Biochemist: The target is a cupin type-2 domain-containing protein, and the binder is a nanobody.

Target sequence: MGDTSVKKVESRHSPKGEMGQKYLASGVRVAMRLWEDEPPAEAKPASTRDYETVGFVLKGRAELHLEGQTILLNPGDSWLVPRGASHTYKILETFSAVEATSPVSSAHGRDEHEAPKGAKA

Starting nanobody: EVQLVESGGGLVQPGGSLRLSCAASGFTFSSNAMSWVRQAPGKGLEWIGRIYSKGVAYYNPSLKSLVTISRDNSKNTLYLQMNSLRAEDTATYYCAKPGGYVIVAPDSIDGLDYWGQGTTVTVSS

A model of the two together, with the target as the first chain:
């Protein structure tokens, strides 16, 4: 049975994962995470995840490299990374975005081998 | 130039099995998602499934029990294994590849820009 209370997570107190993203609100099936002011960087090696991700760009610019395609992400754009798709990002300009994942990315260690031991808000 | 060539079609009896192949050239096959699509005589296109470069596949739910998509990246070849074939599986089978996108859009299906010529499968007694 799910929790019926309203929950709020303040991003400045959110735990971070190994990739530096902040974990935001999380429900049973969907969770949010935040990329906050990621500096320009070359693409890391591509990887796959066992969840799907949708994202929305707040500011900055990035390239999504996904399954042989390069997709430019500008402020106001949204994107999809399907479960199992090989992908990576190249940060072009200091980049901020919000993402939602299904299933929940932080549960069961889906983002990394070690679940984050988040500093509590 | 992207080229996709399907093969392995033919006549098969109901209940039989068949493996189709798609030989790919003109792009980095091992970095690209690939799809299978079919068209029965007089019908529209029916998506069979998609396989990503690392082997994760997604299937049309109505066909999931009948088909398995695989790939051999060292041979630039995509495969469709079909089992327990029925007369309604008679169709032309195509492999397809997404093209490049300049716009971030949620509709990745629209990007099946490259198609093979198709290979025909007839399921008949």
């Amino acid at each position: 049975m799910g929790d019926t209370s309203v929950k709020k997570v303040e991003s400045r107190h959110s735990p971070k994962g190994e990739m530096g993203q902040k974990y935001l609100a999380s429900g049973v099936r969907v969770a949010m995470r935040l990329w906050e002011d990621e500096p320009p960087a070359e693409a890391k090696p591509a990887s796959t995840r066992d969840y799907e991700t949708v994202g929305f760009v707040l500011k900055g610019r990035a390239e999504l490299h996904l399954e042989g395609q390069t997709i430019l992400l500008n402020p106001g754009d949204s994107w999809l990374v399907p479960r199992g798709a090989s992908h990576t990002y190249k940060i072009l300009e200091t980049f901020s975005a919000v993402e939602a994942t299904s299933p929940v990315s932080s549960a069961h260690g889906r983002d990394e081998h070690e679940a984050p031991k988040g500093a509590k808000a | 130039e992207v080229q996709l060539v399907e093969s392995g079609g033919g006549l098969v009896q109901p209940g039989g099995s068949l493996r189709l192949s798609c030989a790919a050239s003109g792009f980095t096959f091992s970095s690209n998602a690939m799809s299978w699509v079919r068209q029965a005589p007089g019908k529209g296109l029916e998506w069979i499934g998609r396989i990503y470069s690392k082997g994760v596949a997604y299937y049309n739910p109505s066909l999931k029990s009948l088909v398995t998509i695989s790939r051999d990246n060292s041979k630039n070849t995509l495969y469709l294994q079909m089992n327990s074939l029925r007369a309604e599986d008679t169709a032309t089978y195509y492999c397809a590849k997404p093209g490049g996108y300049v716009i971030v859009a949620p509709d990745s299906i629209d990007g099946l820009d490259y198609w093979g010529q198709g290979t025909t499968v007839t399921v008949s007694s």

Numbering each chain sequentially, where is the site?

Structural biologist: It centers on two target loops, E67–G68 and P82–S86, and their neighboring strands. The nanobody's CDR1 meets the first loop, CDR2 spans both, and CDR3 rests on target Q69. All structures and outcomes here are computed, with no experiment behind them.

Biochemist: Would you expect K54→G to loosen the nanobody's hold?

Structural biologist: Yes, the predicted hold loosens greatly. K54 in CDR2 only grazes target T48, yet with glycine no reliable pose emerges. That contact hardly explains the loss; glycine may make the loop too flexible.

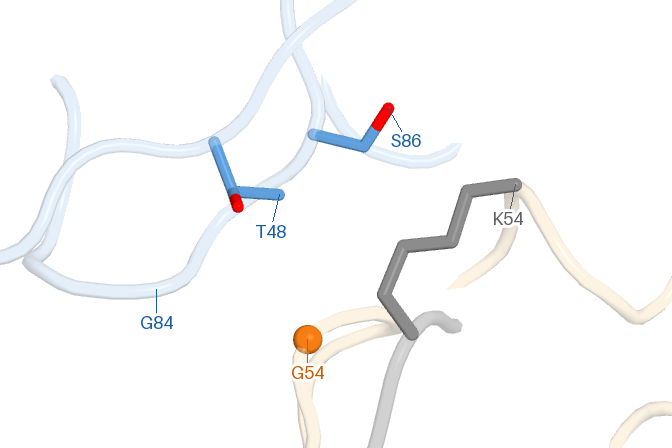
K54→G near target T48, G84 and S86, with the old side chain gray, the new one orange and target residues blue. The close-ups each come from a single predicted structure, whose polar contacts are dashed; the text counts only contacts that most of the models share.

Biochemist: Is the Y52→S/P106→N design a weaker or stronger partner?

Structural biologist: Much weaker, the prediction suggests, with no convincing placement. In CDR2, Y52 lies against target E67, P82, G84 and A85, while P106 in CDR3 has no stable contact. Losing the broad aromatic ring is the likelier cause, but neither mutation is tested alone.

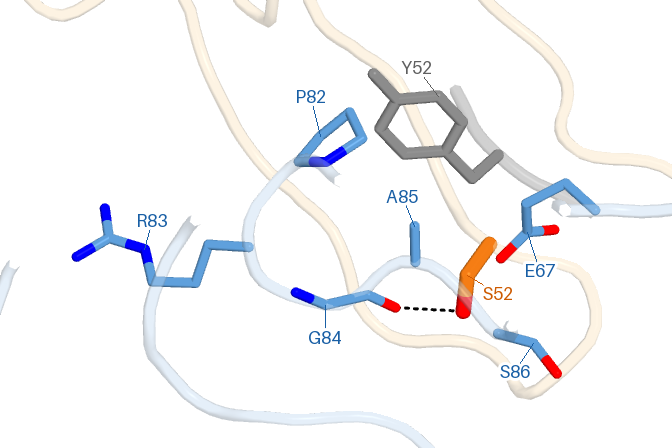
Y52→S with target E67 and the P82–S86 loop.

Biochemist: Does S31→D reduce how well the binder holds on?

Structural biologist: No, the modelled hold is about the same, though the pose shifts. This CDR1 residue hydrogen-bonds to target G68 backbone to backbone, which aspartate also does. The starting design remains the parent.

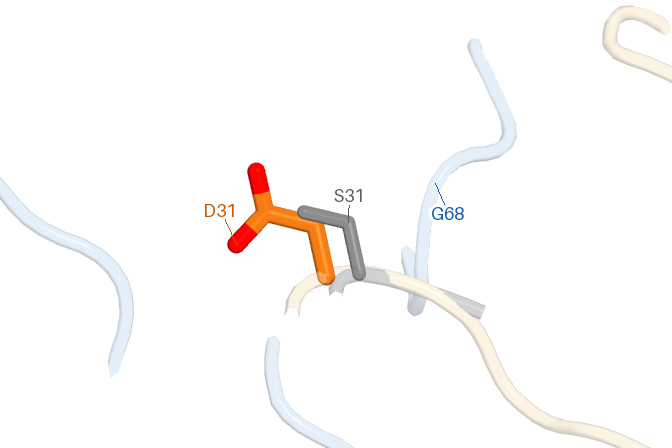
S31→D beside target G68.

Biochemist: Is S31→I/V104→S predicted to improve on the parent?

Structural biologist: Yes, and it becomes the new parent. I31 keeps the backbone bond and adds nonpolar contact with target G68. In CDR3, S104 brushes target L80, where valine had no lasting contact. Either mutation could be responsible.

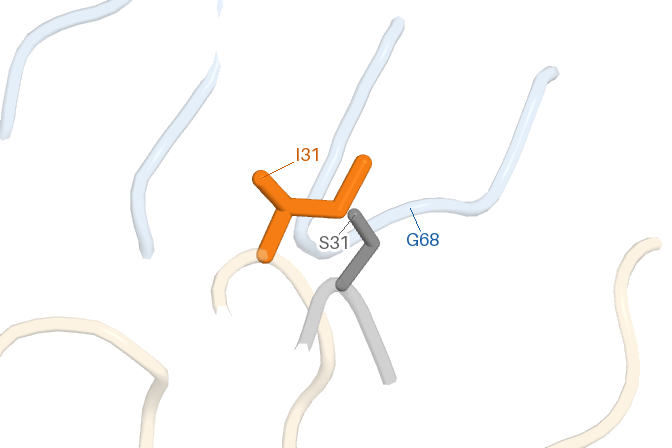
S31→I beside target G68.

Biochemist: Does A33→G/A105→R leave binding intact?

Structural biologist: Yes, predicted binding improves, and both mutations carry forward. G33 in CDR1 gives up alanine's packing against target E67 but keeps the backbone hydrogen bond to it. In CDR3, R105 rests on target L80, which alanine scarcely reached. More room around E67 or arginine's longer reach might help.

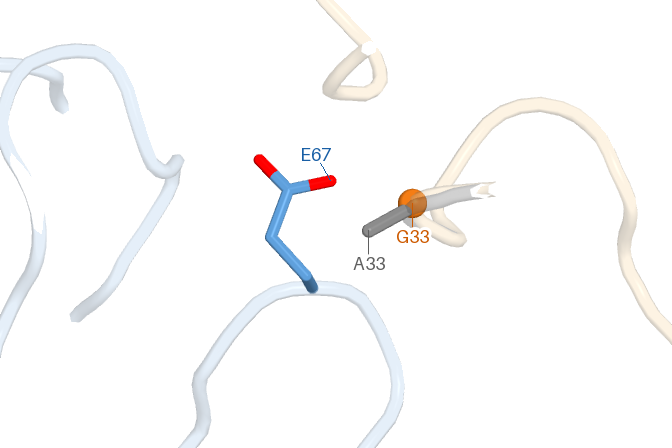
A33→G beside target E67.

Biochemist: Does Y101→S raise, lower or preserve binding?

Structural biologist: It raises predicted binding, giving a new parent. This CDR3 position merely trades a faint contact with target Q69 for one with I71. Nearby, however, binder G100 gains a backbone hydrogen bond to Q69, and binder I103 leaves target W79 and settles against L66 and Q69. Removing the bulky ring probably lets the loop seat better.

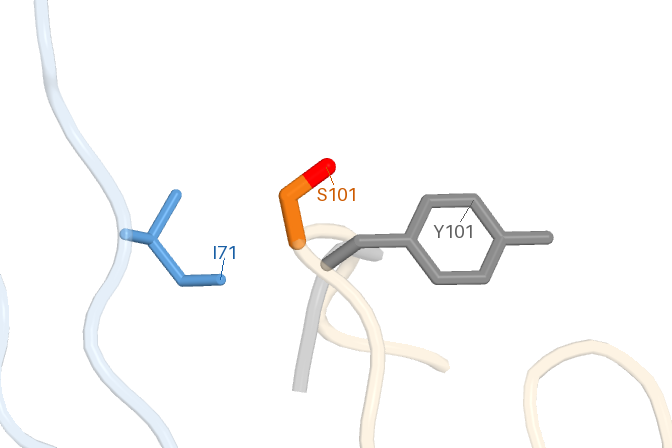
Y101→S near target I71.

Biochemist: Would you expect N32→K to loosen the hold?

Structural biologist: Yes, the computed hold loosens sharply. N32 in CDR1 only skims target E67 and G68, whereas lysine presses on G68 and hydrogen-bonds to its backbone. But binder G100 and I103 both lose their contacts with target Q69, so the local gain seems to come at CDR3's expense.

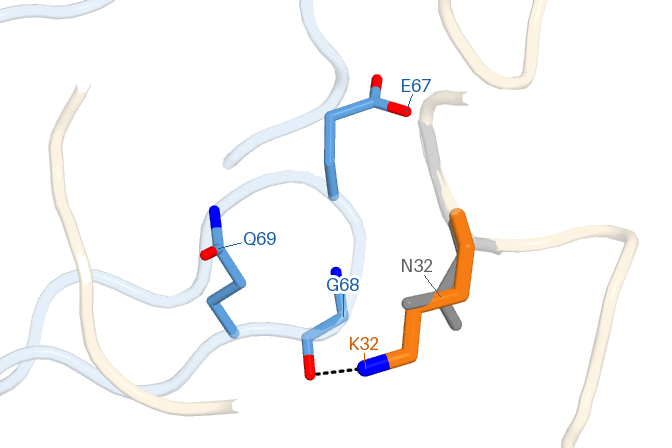
N32→K with target E67, G68 and Q69.

Biochemist: Is Y52→H/Y58→Q a weaker or stronger partner?

Structural biologist: Far weaker, by prediction, and without a dependable pose. In the parent, Y52 bridges both target loops, while Y58, also in CDR2, lies against target R83 and hydrogen-bonds to its backbone. Smaller, more polar side chains presumably cannot replace those tyrosine surfaces.

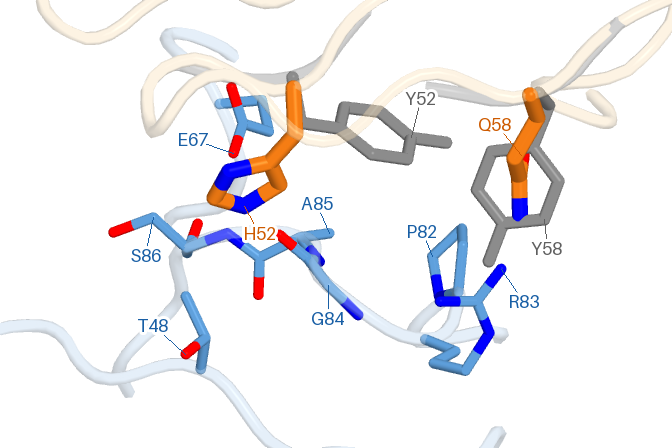
Y52→H/Y58→Q laid onto the parent's pose, with target T48, E67 and P82–S86.

Biochemist: Does G33→D/I103→F reduce the hold?

Structural biologist: Yes, the predicted hold is greatly reduced, and no clear pose remains. G33 bonds to target E67, so aspartate would bring like charges together. I103 nestles among target L66, Q69, I71 and L80, where phenylalanine may be too large. Either could do the damage.

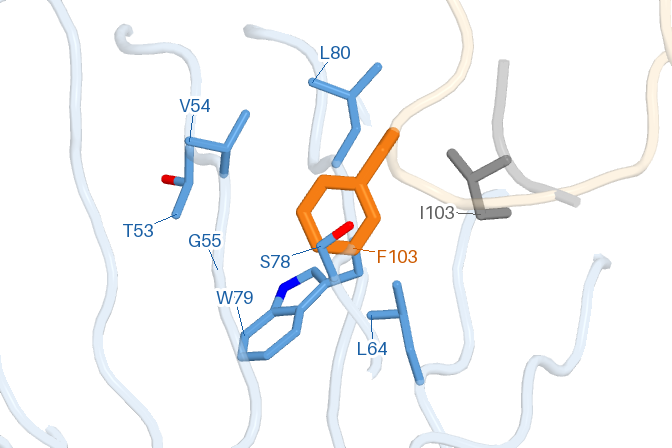
I103→F laid onto the parent's pose, near target L64, S78, W79 and L80.

Biochemist: Is I103→V predicted to be an improvement?

Structural biologist: No, roughly equal, so the parent stays. Valine keeps target L66, I71 and L80 and exchanges Q69 for P82. This largely hydrophobic patch appears to accept either branched aliphatic side chain.

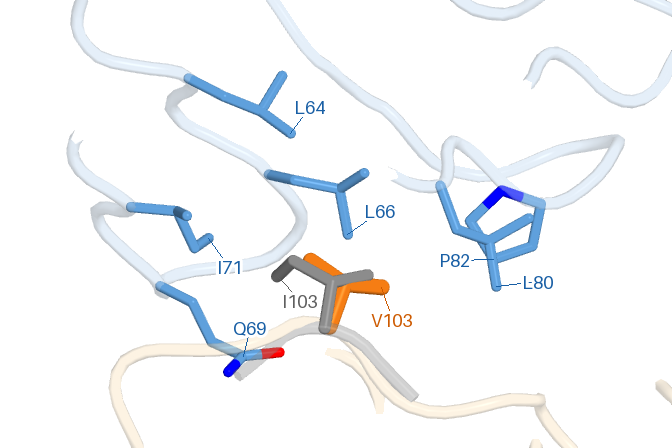
I103→V among target L64, L66, Q69, I71, L80 and P82.

Biochemist: Does G33→N/V102→Y leave binding intact?

Structural biologist: No, it impairs modelled binding. Both backbone hydrogen bonds survive, from binder position 33 to target E67 and from CDR3 position 102 to target Q69, so the contacts don't explain it. Added bulk at either position is a possibility.

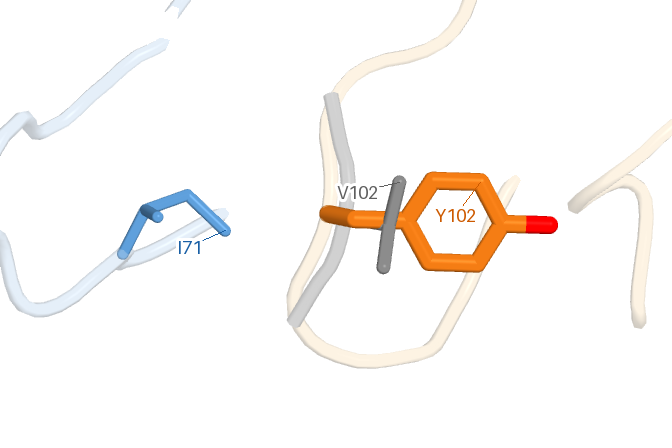
V102→Y near target I71.

Biochemist: Does I31→G/N32→S raise, lower or preserve binding?

Structural biologist: It preserves predicted binding, and the parent is unchanged. G31 loses isoleucine's packing but retains the backbone bond to target G68, while S32 keeps only a light touch on target E67. Neither original side chain seems essential.

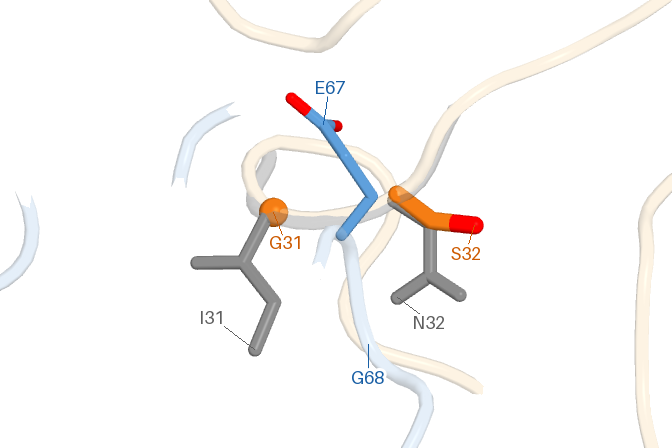
I31→G/N32→S beside target E67 and G68.

Biochemist: Would you expect N32→Q/S53→Y to loosen the hold?

Structural biologist: Yes, the expected hold is far looser. Q32 skims the same target residues as asparagine. In CDR2, S53 hydrogen-bonds to target E67 through both backbone and side chain; tyrosine keeps only the backbone bond, instead bonding to and leaning on target S86. Binder I103 also gains target L64. The new contacts may not repay the lost bond to E67, though Q32 could contribute to the drop.

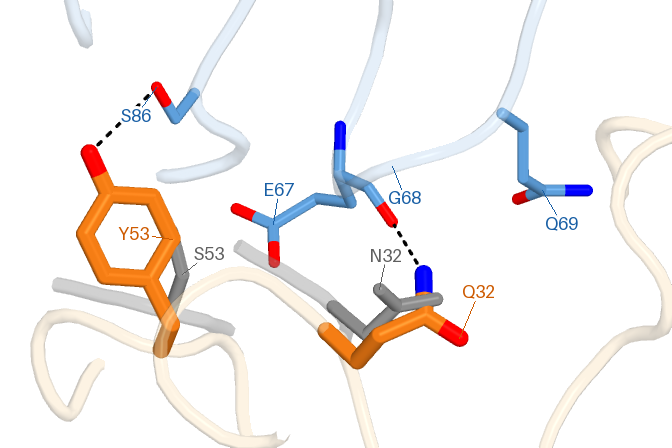
N32→Q/S53→Y with target E67, G68, Q69 and S86.

Biochemist: Is I31→S a weaker or stronger partner?

Structural biologist: Apparently neither, in the prediction, so I31 stays. Serine loses the packing against target G68 but keeps the backbone bond. This hints that V104→S drove the earlier paired gain, although the parent has changed since.

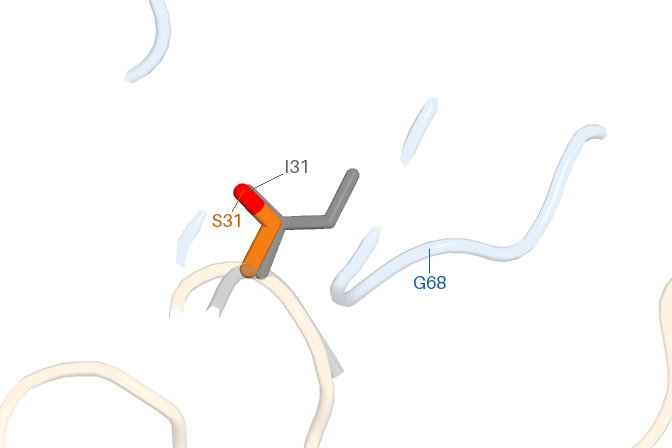
I31→S beside target G68.

Biochemist: Does I31→R reduce the hold?

Structural biologist: Yes, the computed hold falls steeply. The backbone bond to target G68 persists, the packing there goes, and binder I103 gains target L64. Serine loses that packing harmlessly, so these contacts don't account for it. Arginine's length or positive charge may be unwelcome.

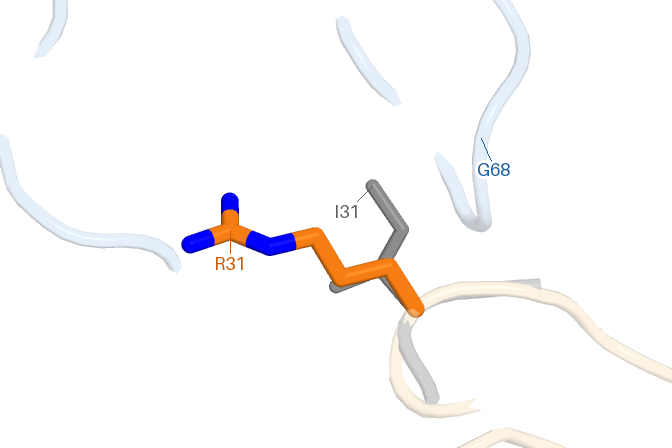
I31→R beside target G68.

Biochemist: Which design is best overall?

Structural biologist: The one carrying S31→I/A33→G/Y101→S/V104→S/A105→R. It is predicted to bind far better than the start, with a confidently modelled interface.

Its sequence: EVQLVESGGGLVQPGGSLRLSCAASGFTFSINGMSWVRQAPGKGLEWIGRIYSKGVAYYNPSLKSLVTISRDNSKNTLYLQMNSLRAEDTATYYCAKPGGSVISRPDSIDGLDYWGQGTTVTVSS

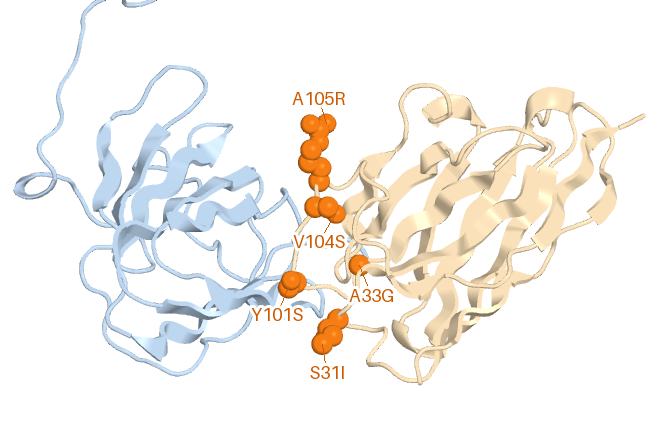
The final complex, with the target pale blue, the binder pale orange and side chains that differ from the start as orange spheres.

Biochemist: What does this target want from a binder?

Structural biologist: The predictions favor a CDR2 with tyrosines at 52 and 58 against the target's P82–A85 stretch, a small hydroxyl side chain at 53 for target E67, and lysine rather than glycine at 54. In CDR3, they favor isoleucine or valine at 103 on target L66, I71 and L80, and serine over tyrosine at 101.

Much of the rest is backbone hydrogen bonding: binder 31 to target G68, 33 to E67, and 100 and 102 to Q69. Small residues look safest at binder 32 and 33, while 31 tolerates several kinds. The predictions argue against arginine at 31 and lysine at 32 and, less certainly because the mutations come in pairs, against aspartate or asparagine at 33 and aromatic rings at 53, 102 or 103.